# Designing a helical minibinder for an enterobacterial inner membrane protein

Start with a histidine. Its ring can lie against a nonpolar neighbour or share a hydrogen bond, and this one sits on a helix among alanines, leucines and isoleucines, with charged residues nearby. That surface belongs to our target, an inner membrane protein from Enterobacteriaceae, or possibly one domain of it.

Here is the target: MCNPGQVNIASIQDALSHAMSTATTDADRWSLRSDAECHRDAILDALSFIGTAMQDCTTSATPHPFSQADLKRLSGFLISAPYLIQGMSAVIESYEEPATSGEARHV

And here is our starting design, a 91-residue minibinder: DDDDDEAISSILSPLRSVLVDVFEAFDIVFGGGIDVEEMVSAVFDKFRSERPLREAVRNDDDDAVAAAIVRIFFATFRVYRRLRERRRRRR

Predicted starting complex, target first:
Amino acid sequence: MCNPGQVNIASIQDALSHAMSTATTDADRWSLRSDAECHRDAILDALSFIGTAMQDCTTSATPHPFSQADLKRLSGFLISAPYLIQGMSAVIESYEEPATSGEARHV
Amino acid sequence: DDDDDEAISSILSPLRSVLVDVFEAFDIVFGGGIDVEEMVSAVFDKFRSERPLREAVRNDDDDAVAAAIVRIFFATFRVYRRLRERRRRRR
Repeated sequence: MCNPGQVNIASIQDALSHAMSTATTDADRWSLRSDAECHRDAILDALSFIGTAMQDCTTSATPHPFSQADLKRLSGFLISAPYLIQGMSAVIESYEEPATSGEARHV
Repeated sequence: DDDDDEAISSILSPLRSVLVDVFEAFDIVFGGGIDVEEMVSAVFDKFRSERPLREAVRNDDDDAVAAAIVRIFFATFRVYRRLRERRRRRR
């Protein structure tokens, strides 16, 4: 019983959760954190743009209605975006809170 | 050997599908006109043949596999942004 969309997103989120634990140098940790922050910002910008475009469609006879194919792709993104944001946030938090990893073990 | 290739495919196949979905939505939003499936395939062909991913799978190093997956994701995003900027200038 596999939902292809959910399995794919869960695989990405799981990989993101693992990536910081394999970075052993400060440079590698910083690079992962920087990439995660940049991509999280891009995802948030895309969500804001989609919301604005949909709002524009409801308030005017805009010539930019989303086609059915566009809506299909955008709906997949909207389903995936929270998982991607959570995964990027996990990377950033793992960098910023090394003690959080130790806290989970409760030495 | 053959088990390594299957393990690599089982990791990359879900990642490829998610990346195509995400970047197709980005392309709709930002109007880039990018052939996302072709772009993702090119990035994945490069990383599928790279030694770091193959060695991580061969050594059963889950942390190194996760790092490779994240690097593929970020590399794909950087390629998309570069292609989109190029097309915006060419209009």

All the structures and effects we discuss are model predictions, plausible but untested by experiment. Each mutant carries substitutions in the binder and is compared with the parent sequence, meaning the best design so far. At the outset, the model cannot place the binder on the target reliably.

## Asp62→Glu

We begin in the binder's fourth helix with Asp62→Glu, and the predicted effect is negative. The side chain grows by one carbon and keeps its charge. Neither version docks convincingly, so we have no contacts to explain the difference.

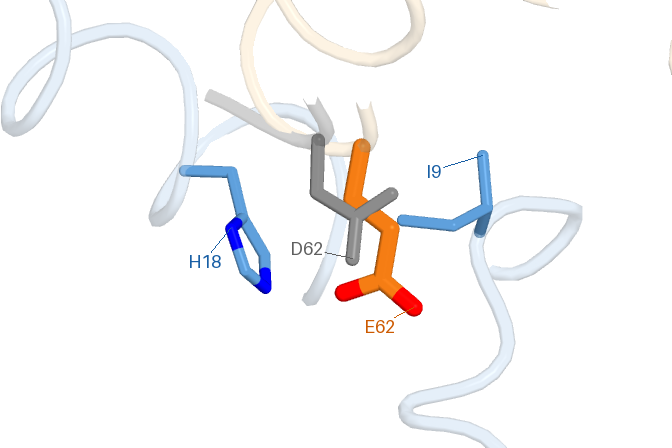
Asp62→Glu with target Ile9 and His18; in close-ups, the old side chain is gray, the new one orange and the target's residues blue. Throughout, dashed lines are the polar contacts of just the one model drawn; the discussion ignores those that don't recur across predictions.

## Ala7→Ile

With Ala7→Ile, early in the first helix, the modelled interaction is essentially unchanged. Isoleucine adds hydrophobic bulk, but the binder's placement remains uncertain. We keep the parent sequence.

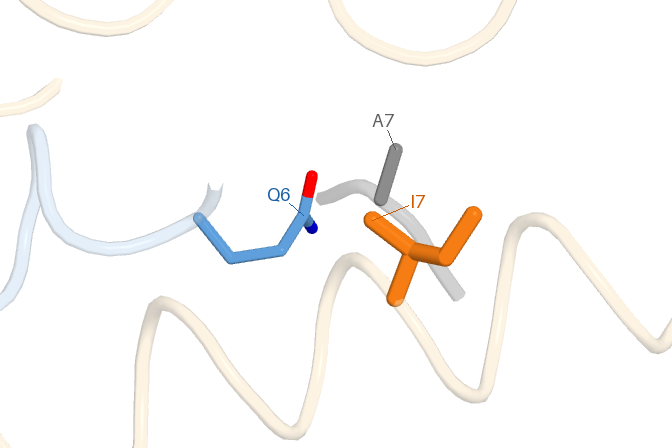
Ala7→Ile with target Gln6.

## Val29→Glu

Further along that helix we try Val29→Glu, and the modelled interaction gets weaker. A carboxylate is costly to bury where valine would be comfortable, but without a trustworthy complex that explanation is only a guess.

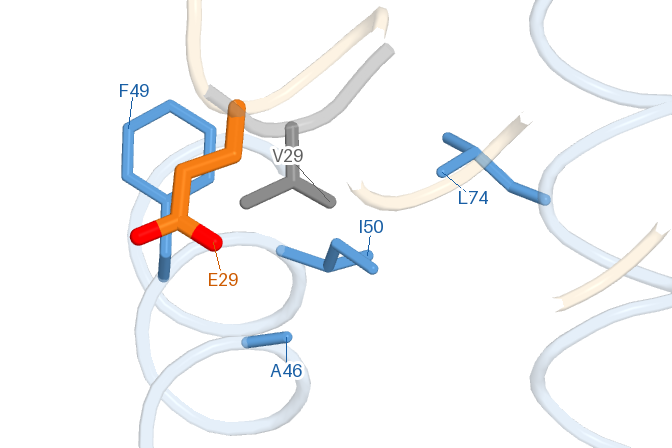
Val29→Glu with target Ala46, Phe49, Ile50 and Leu74.

## Pro14→Val, Val22→Lys and Phe30→Tyr

This mutant combines Pro14→Val, Val22→Lys and Phe30→Tyr, and the predicted effect is negative. The first helix loses a proline and gains both a charge and a hydroxyl. The binder still finds no definite position, and we cannot say which substitution is responsible.

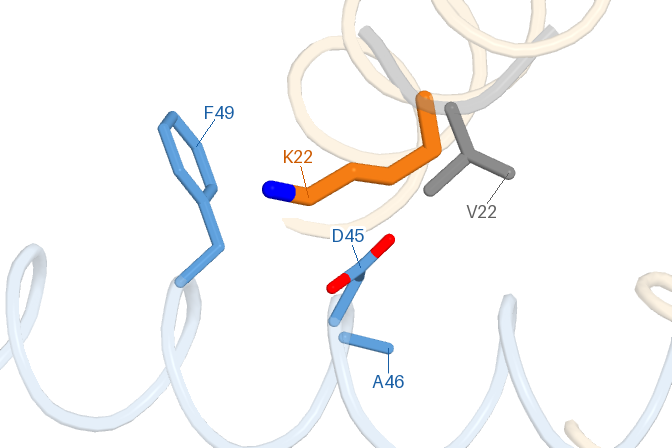
Val22→Lys with target Asp45, Ala46 and Phe49, the old binder laid onto the new pose.

## Ile28→Lys

For Ile28→Lys, the modelled interaction gets weaker. A branched hydrocarbon in the first helix becomes a long, positively charged chain. With docking unresolved before and after, the cause stays open.

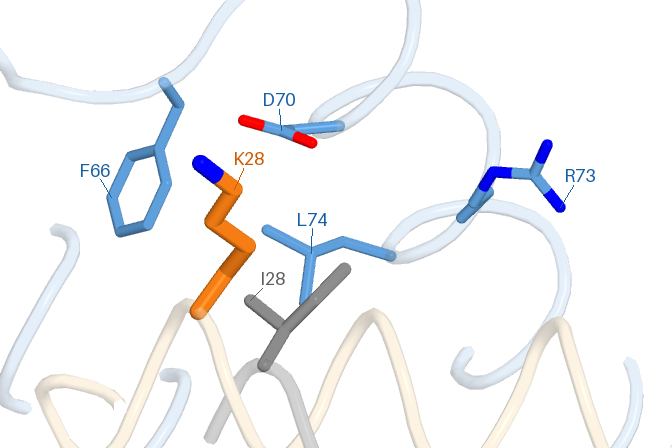
Ile28→Lys with target Phe66, Asp70, Arg73 and Leu74.

## Phe30→Glu, Phe73→Gly and Phe74→Met

Taken together, Phe30→Glu, Phe73→Gly and Phe74→Met have a negative predicted effect. Aromatic rings disappear from the first and fourth helices, and glycine tends to loosen a helix. Either could matter, but there is no dependable complex to check against.

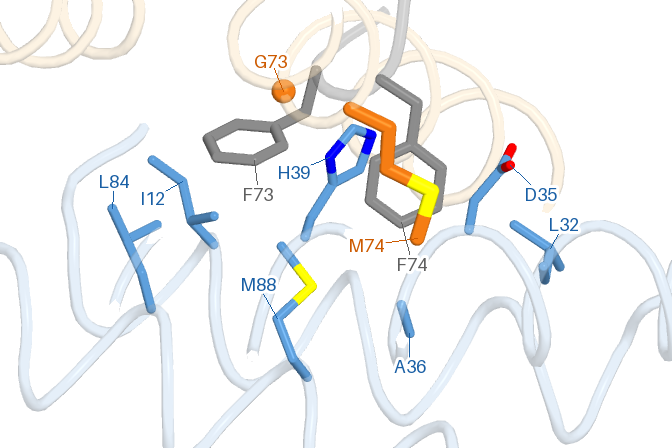
Phe74→Met and Phe73→Gly with target Ile12, Leu32, Asp35, Ala36, His39, Leu84 and Met88.

## Ala66→Leu

When we make Ala66→Leu in the fourth helix, the modelled interaction gets weaker. Leucine needs more room than alanine, though the uncertain docking cannot show whether crowding is the problem. Our parent sequence is still the starting design.

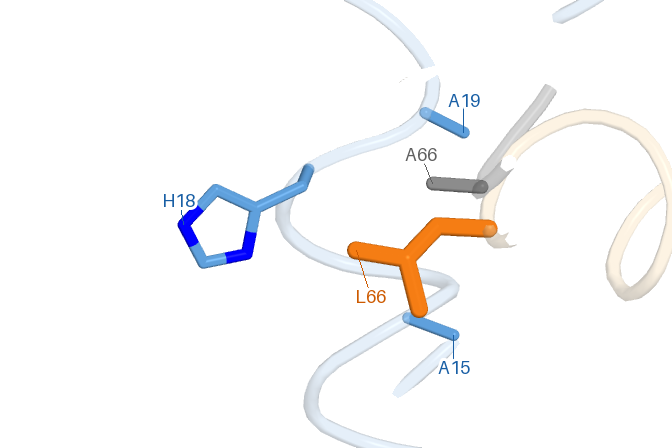
Ala66→Leu with target Ala15, His18 and Ala19.

## Pro14→Arg

Now take Pro14→Arg, for which the modelled interface improves. The binder settles into a credible position, with Arg14 resting against Val7 in a loop of the target.

Why might that be? Proline lacks the backbone NH that a helix uses for hydrogen bonding, so replacing it may steady the first helix. The earlier valine also removed this proline, but its companion substitutions could have hidden any benefit. This mutant becomes the parent sequence.

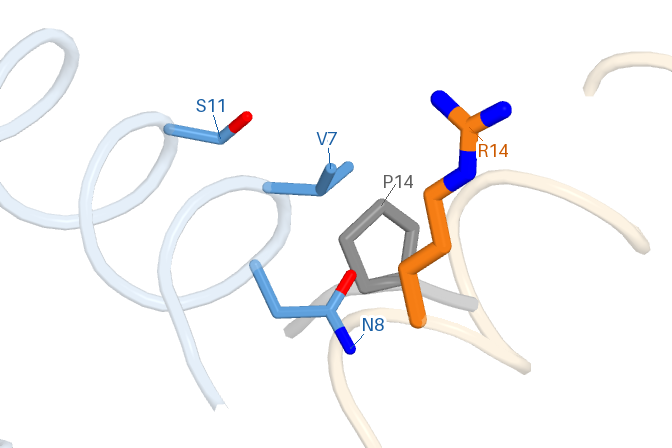
Pro14→Arg with target Val7, Asn8 and Ser11.

## Phe26→Val, Ile28→Asn and Glu37→Asp

With Phe26→Val, Ile28→Asn and Glu37→Asp, the modelled interface deteriorates sharply. In the parent sequence, binder Phe26 reaches target His39, Ala42, Ile43, Ala46 and Phe77, while binder Ile28 lies against target Asp70, Arg73 and Leu74. Glu37, in the binder's second helix, has no consistent partner on the target.

The mutant no longer docks reliably. Shrinking one hydrophobic side chain while making another polar is a plausible cause, but we cannot divide the blame.

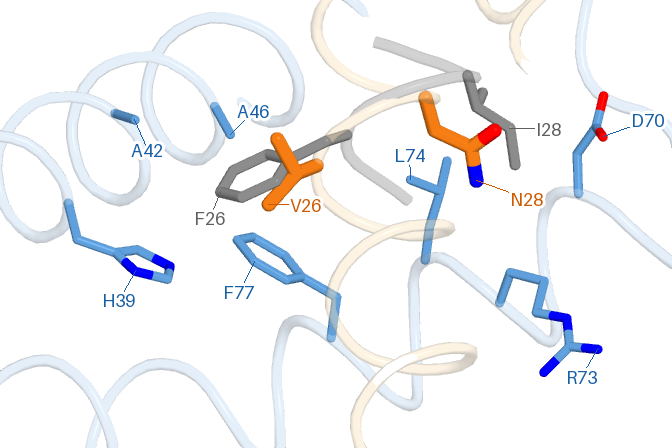
Phe26→Val and Ile28→Asn with target His39, Ala42, Ala46, Asp70, Arg73, Leu74 and Phe77, the mutant laid onto the earlier design's pose.

## Val29→Ala

The predicted effect of Val29→Ala is strongly negative. Binder Val29 sits against a hydrophobic patch formed by target Ala46, Phe49 and Ile50, and with alanine the model loses its defined complex. This parent sequence apparently depends on valine's extra bulk there, so we retain it.

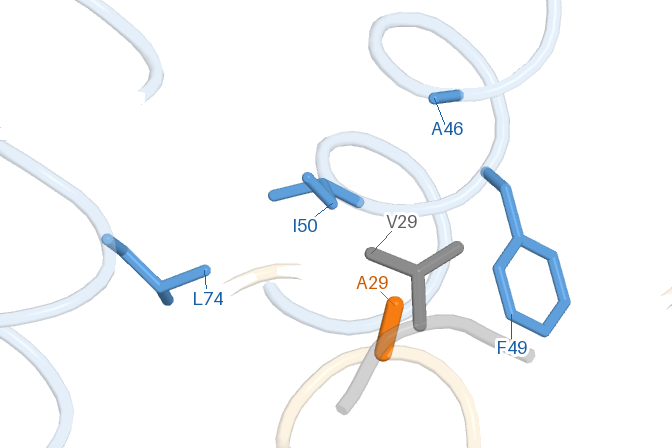
Val29→Ala with target Ala46, Phe49, Ile50 and Leu74.

## Phe73→Tyr

Back in the fourth helix we make Phe73→Tyr, and the modelled interaction gets much stronger. The phenylalanine touches target Ile12, His39, Leu84 and Met88. Tyrosine gives up Ile12, keeps the others and adds a hydrogen bond to His39, the histidine we began with.

Notice how well the chemistry matches: the ring still covers nonpolar surface, while the hydroxyl offers the histidine a polar partner. That probably explains much of the gain. Elsewhere, binder Phe23 meets target His39 and binder Ile69 meets target Val7, while binder Val22 leaves target Leu84. We carry Tyr73 forward.

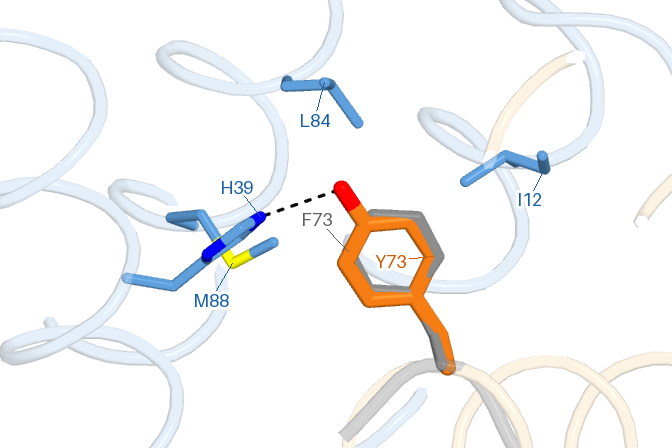
Phe73→Tyr with target Ile12, His39, Leu84 and Met88.

## Val29→Ala alongside Tyr73

We repeat Val29→Ala on the new parent sequence, and the modelled interaction hardly changes. Alanine still touches target Ala46 and Phe49, though it no longer reaches Ile50.

So the same substitution can have very different costs in different backgrounds. Presumably Tyr73 now holds the complex well enough to tolerate a smaller side chain here. With nothing gained, valine stays.

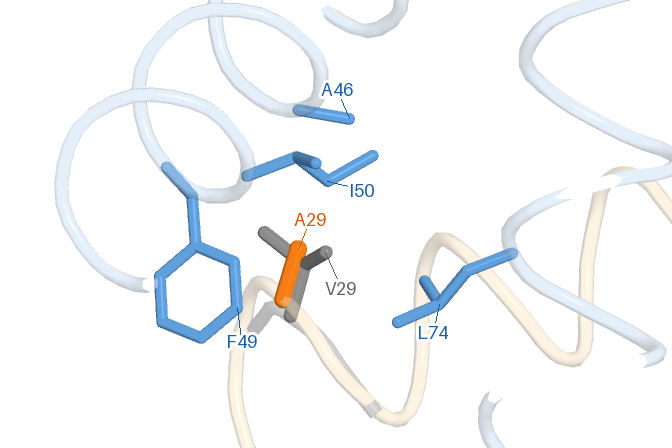
Val29→Ala with target Ala46, Phe49, Ile50 and Leu74.

## Asp21→Asn, Ile28→Leu and Phe77→Val

For the combination of Asp21→Asn, Ile28→Leu and Phe77→Val, the predicted effect is about neutral. Binder Asp21 has a salt bridge to target Arg73, whereas the uncharged asparagine rests on target Gly76. Leucine at 28 keeps target Asp70 and Leu74 and exchanges Arg73 for Phe66. Valine at 77 keeps target His39 but loses Cys38.

Meanwhile, binder Leu15 picks up target Ile12, binder Val18 picks up target Ile9 and Leu84, and binder Val70 loses target Leu16. Gains and losses may simply cancel, and the parent sequence stands.

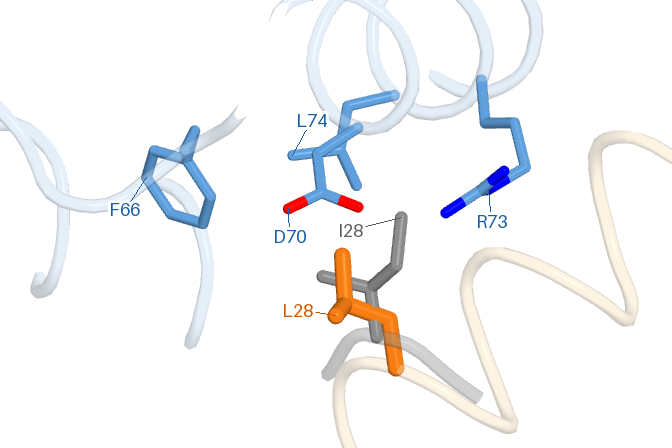
Ile28→Leu with target Phe66, Asp70, Arg73 and Leu74.

## Arg78→Gln

Arg78→Gln makes the modelled interaction much weaker. From the fourth helix, the arginine forms a salt bridge with target Asp35 and a hydrogen bond with target Ser31. Glutamine, shorter and uncharged, holds on to neither.

The binder also shifts. Its Val22, Tyr73 and Phe74 gain contacts with target Phe77, Ile12 and His39 respectively, while its Ile69 leaves target Val7. The new packing does not compensate, which suggests that the charge pair helps fix the binder in place. We keep arginine.

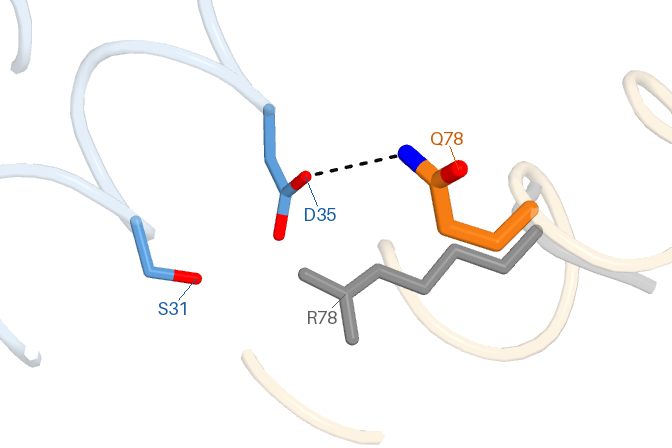
Arg78→Gln with target Ser31 and Asp35.

## Ala7→Ile alongside Arg14 and Tyr73

Trying Ala7→Ile on the current parent sequence leaves the modelled interface about as good as before. Neither side chain makes a lasting contact with the target, so the added bulk seems to have nothing to work on. We do not adopt this mutant.

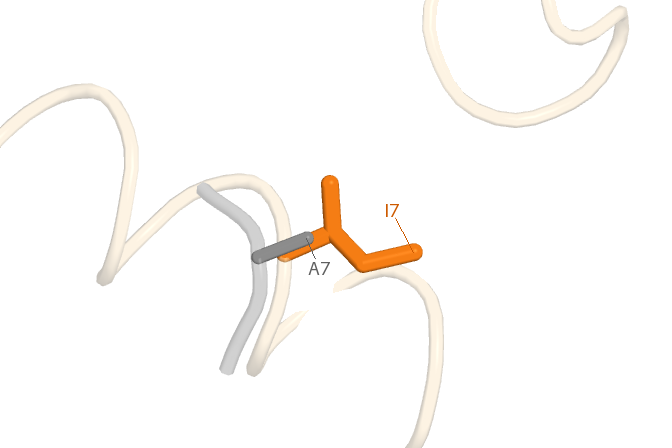
Ala7→Ile, with no target residue close enough to be drawn.

## Ala7→Ile, Phe26→Ile and Ile28→Leu

Combine Ala7→Ile with Phe26→Ile and Ile28→Leu, and the modelled interface improves. Position 7 remains out of contact. Isoleucine at 26 keeps only target Ala42 from the broad patch that phenylalanine covers. Leucine at 28 meets target Phe49 in place of Asp70, Arg73 and Leu74.

Along the same helix, binder Leu15, Val18 and Val22 gain target Ile12, Ile9 and Leu84 respectively. Binder Val29 loses target Ile50, and binder Phe30 loses target Asp45 and Ala46. Perhaps the helix seats better with this set of hydrophobic shapes. Ala7→Ile alone is neutral, but neither of the other substitutions is tested alone, so the credit goes to the combination. It becomes our parent sequence.

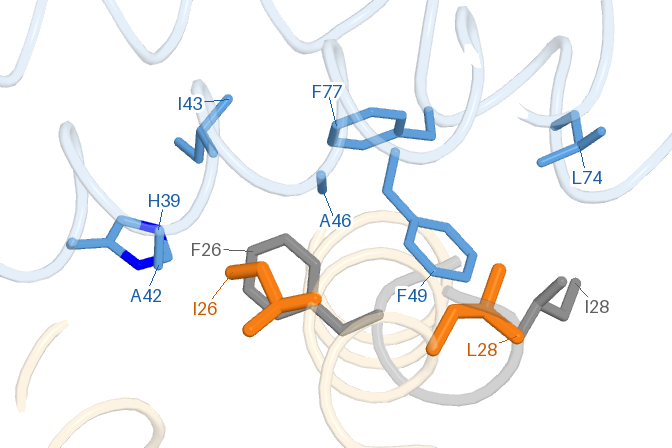
Phe26→Ile and Ile28→Leu with target His39, Ala42, Ile43, Ala46, Phe49, Leu74 and Phe77.

## Arg14→Ala

With Arg14→Ala, the predicted effect is negligible. Alanine touches target Val7 just as arginine does. Binder Ser10 gains a hydrogen bond to the backbone of target Gly5, and binder Tyr73 gains a contact with target Leu16.

Arginine's charge and length look dispensable here, which supports the idea that its earlier benefit comes from replacing proline. The parent sequence keeps Arg14.

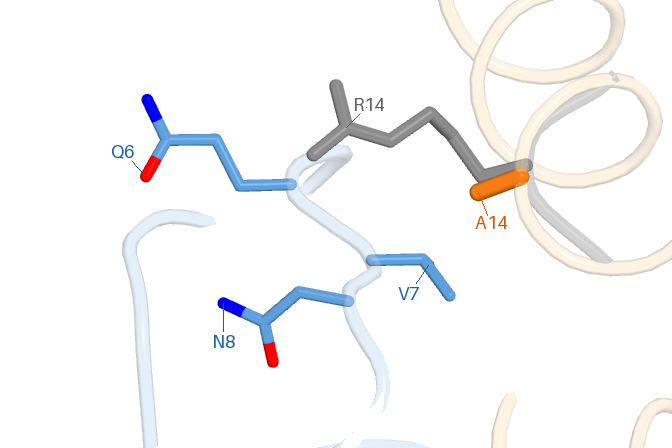
Arg14→Ala with target Gln6, Val7 and Asn8.

## Phe77→Asn

On making Phe77→Asn, we see the modelled interface deteriorate severely. The binder's ring lies across target Asp35, Cys38 and His39, and with asparagine the model can no longer settle on a complex.

Valine is tolerated here in an earlier mutant, albeit with other substitutions. The likely need is therefore a nonpolar side chain, which may not have to be aromatic. Phenylalanine stays.

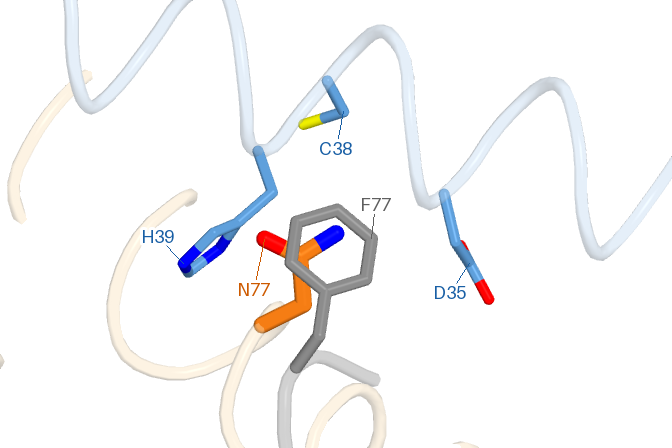
Phe77→Asn with target Asp35, Cys38 and His39.

## What this target wants from a binder

Our best design carries Ala7→Ile, Pro14→Arg, Phe26→Ile, Ile28→Leu and Phe73→Tyr. Its modelled interaction is far stronger than the starting design's, and the interface is predicted with confidence.

Here is its sequence: DDDDDEIISSILSRLRSVLVDVFEAIDLVFGGGIDVEEMVSAVFDKFRSERPLREAVRNDDDDAVAAAIVRIYFATFRVYRRLRERRRRRR

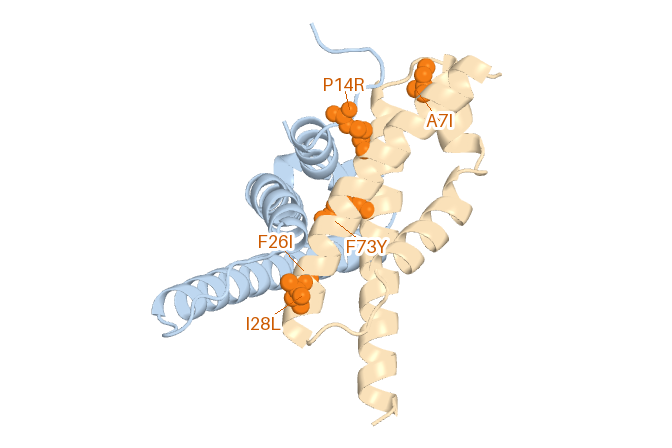
The whole final complex, with the target pale blue, the binder pale orange and side chains that differ from the start as orange spheres.

The predictions favor a binder that engages through its first and fourth helices. On the fourth, they favor tyrosine at 73, hydrogen bonded to target His39 and lying against Leu84 and Met88. Beside it go a nonpolar residue at 77 and arginine at 78, paired with target Asp35. In the final model, binder Arg81 joins that pairing, and binder Phe74 covers target Leu32, Ala36 and Met88, though neither is tested alone.

On the first helix, the predictions favor a helix-friendly residue at 14, where arginine and alanine do about equally well. A hydrophobic strip follows: binder Leu15, Val18 and Val22 face the target's Ile9, Ile12, Phe77 and Leu84, and binder Ile26, Leu28 and Val29 face its Ala42, Ala46 and Phe49. Valine is the safer choice at 29, since alanine is tolerated only once Tyr73 is present. Binder Glu24 adds a salt bridge to target Arg73.

What should we avoid? The predictions argue against proline at binder position 14, charges at 28 or 29, leucine at 66, a small polar residue at 77, and giving up the arginine at 78.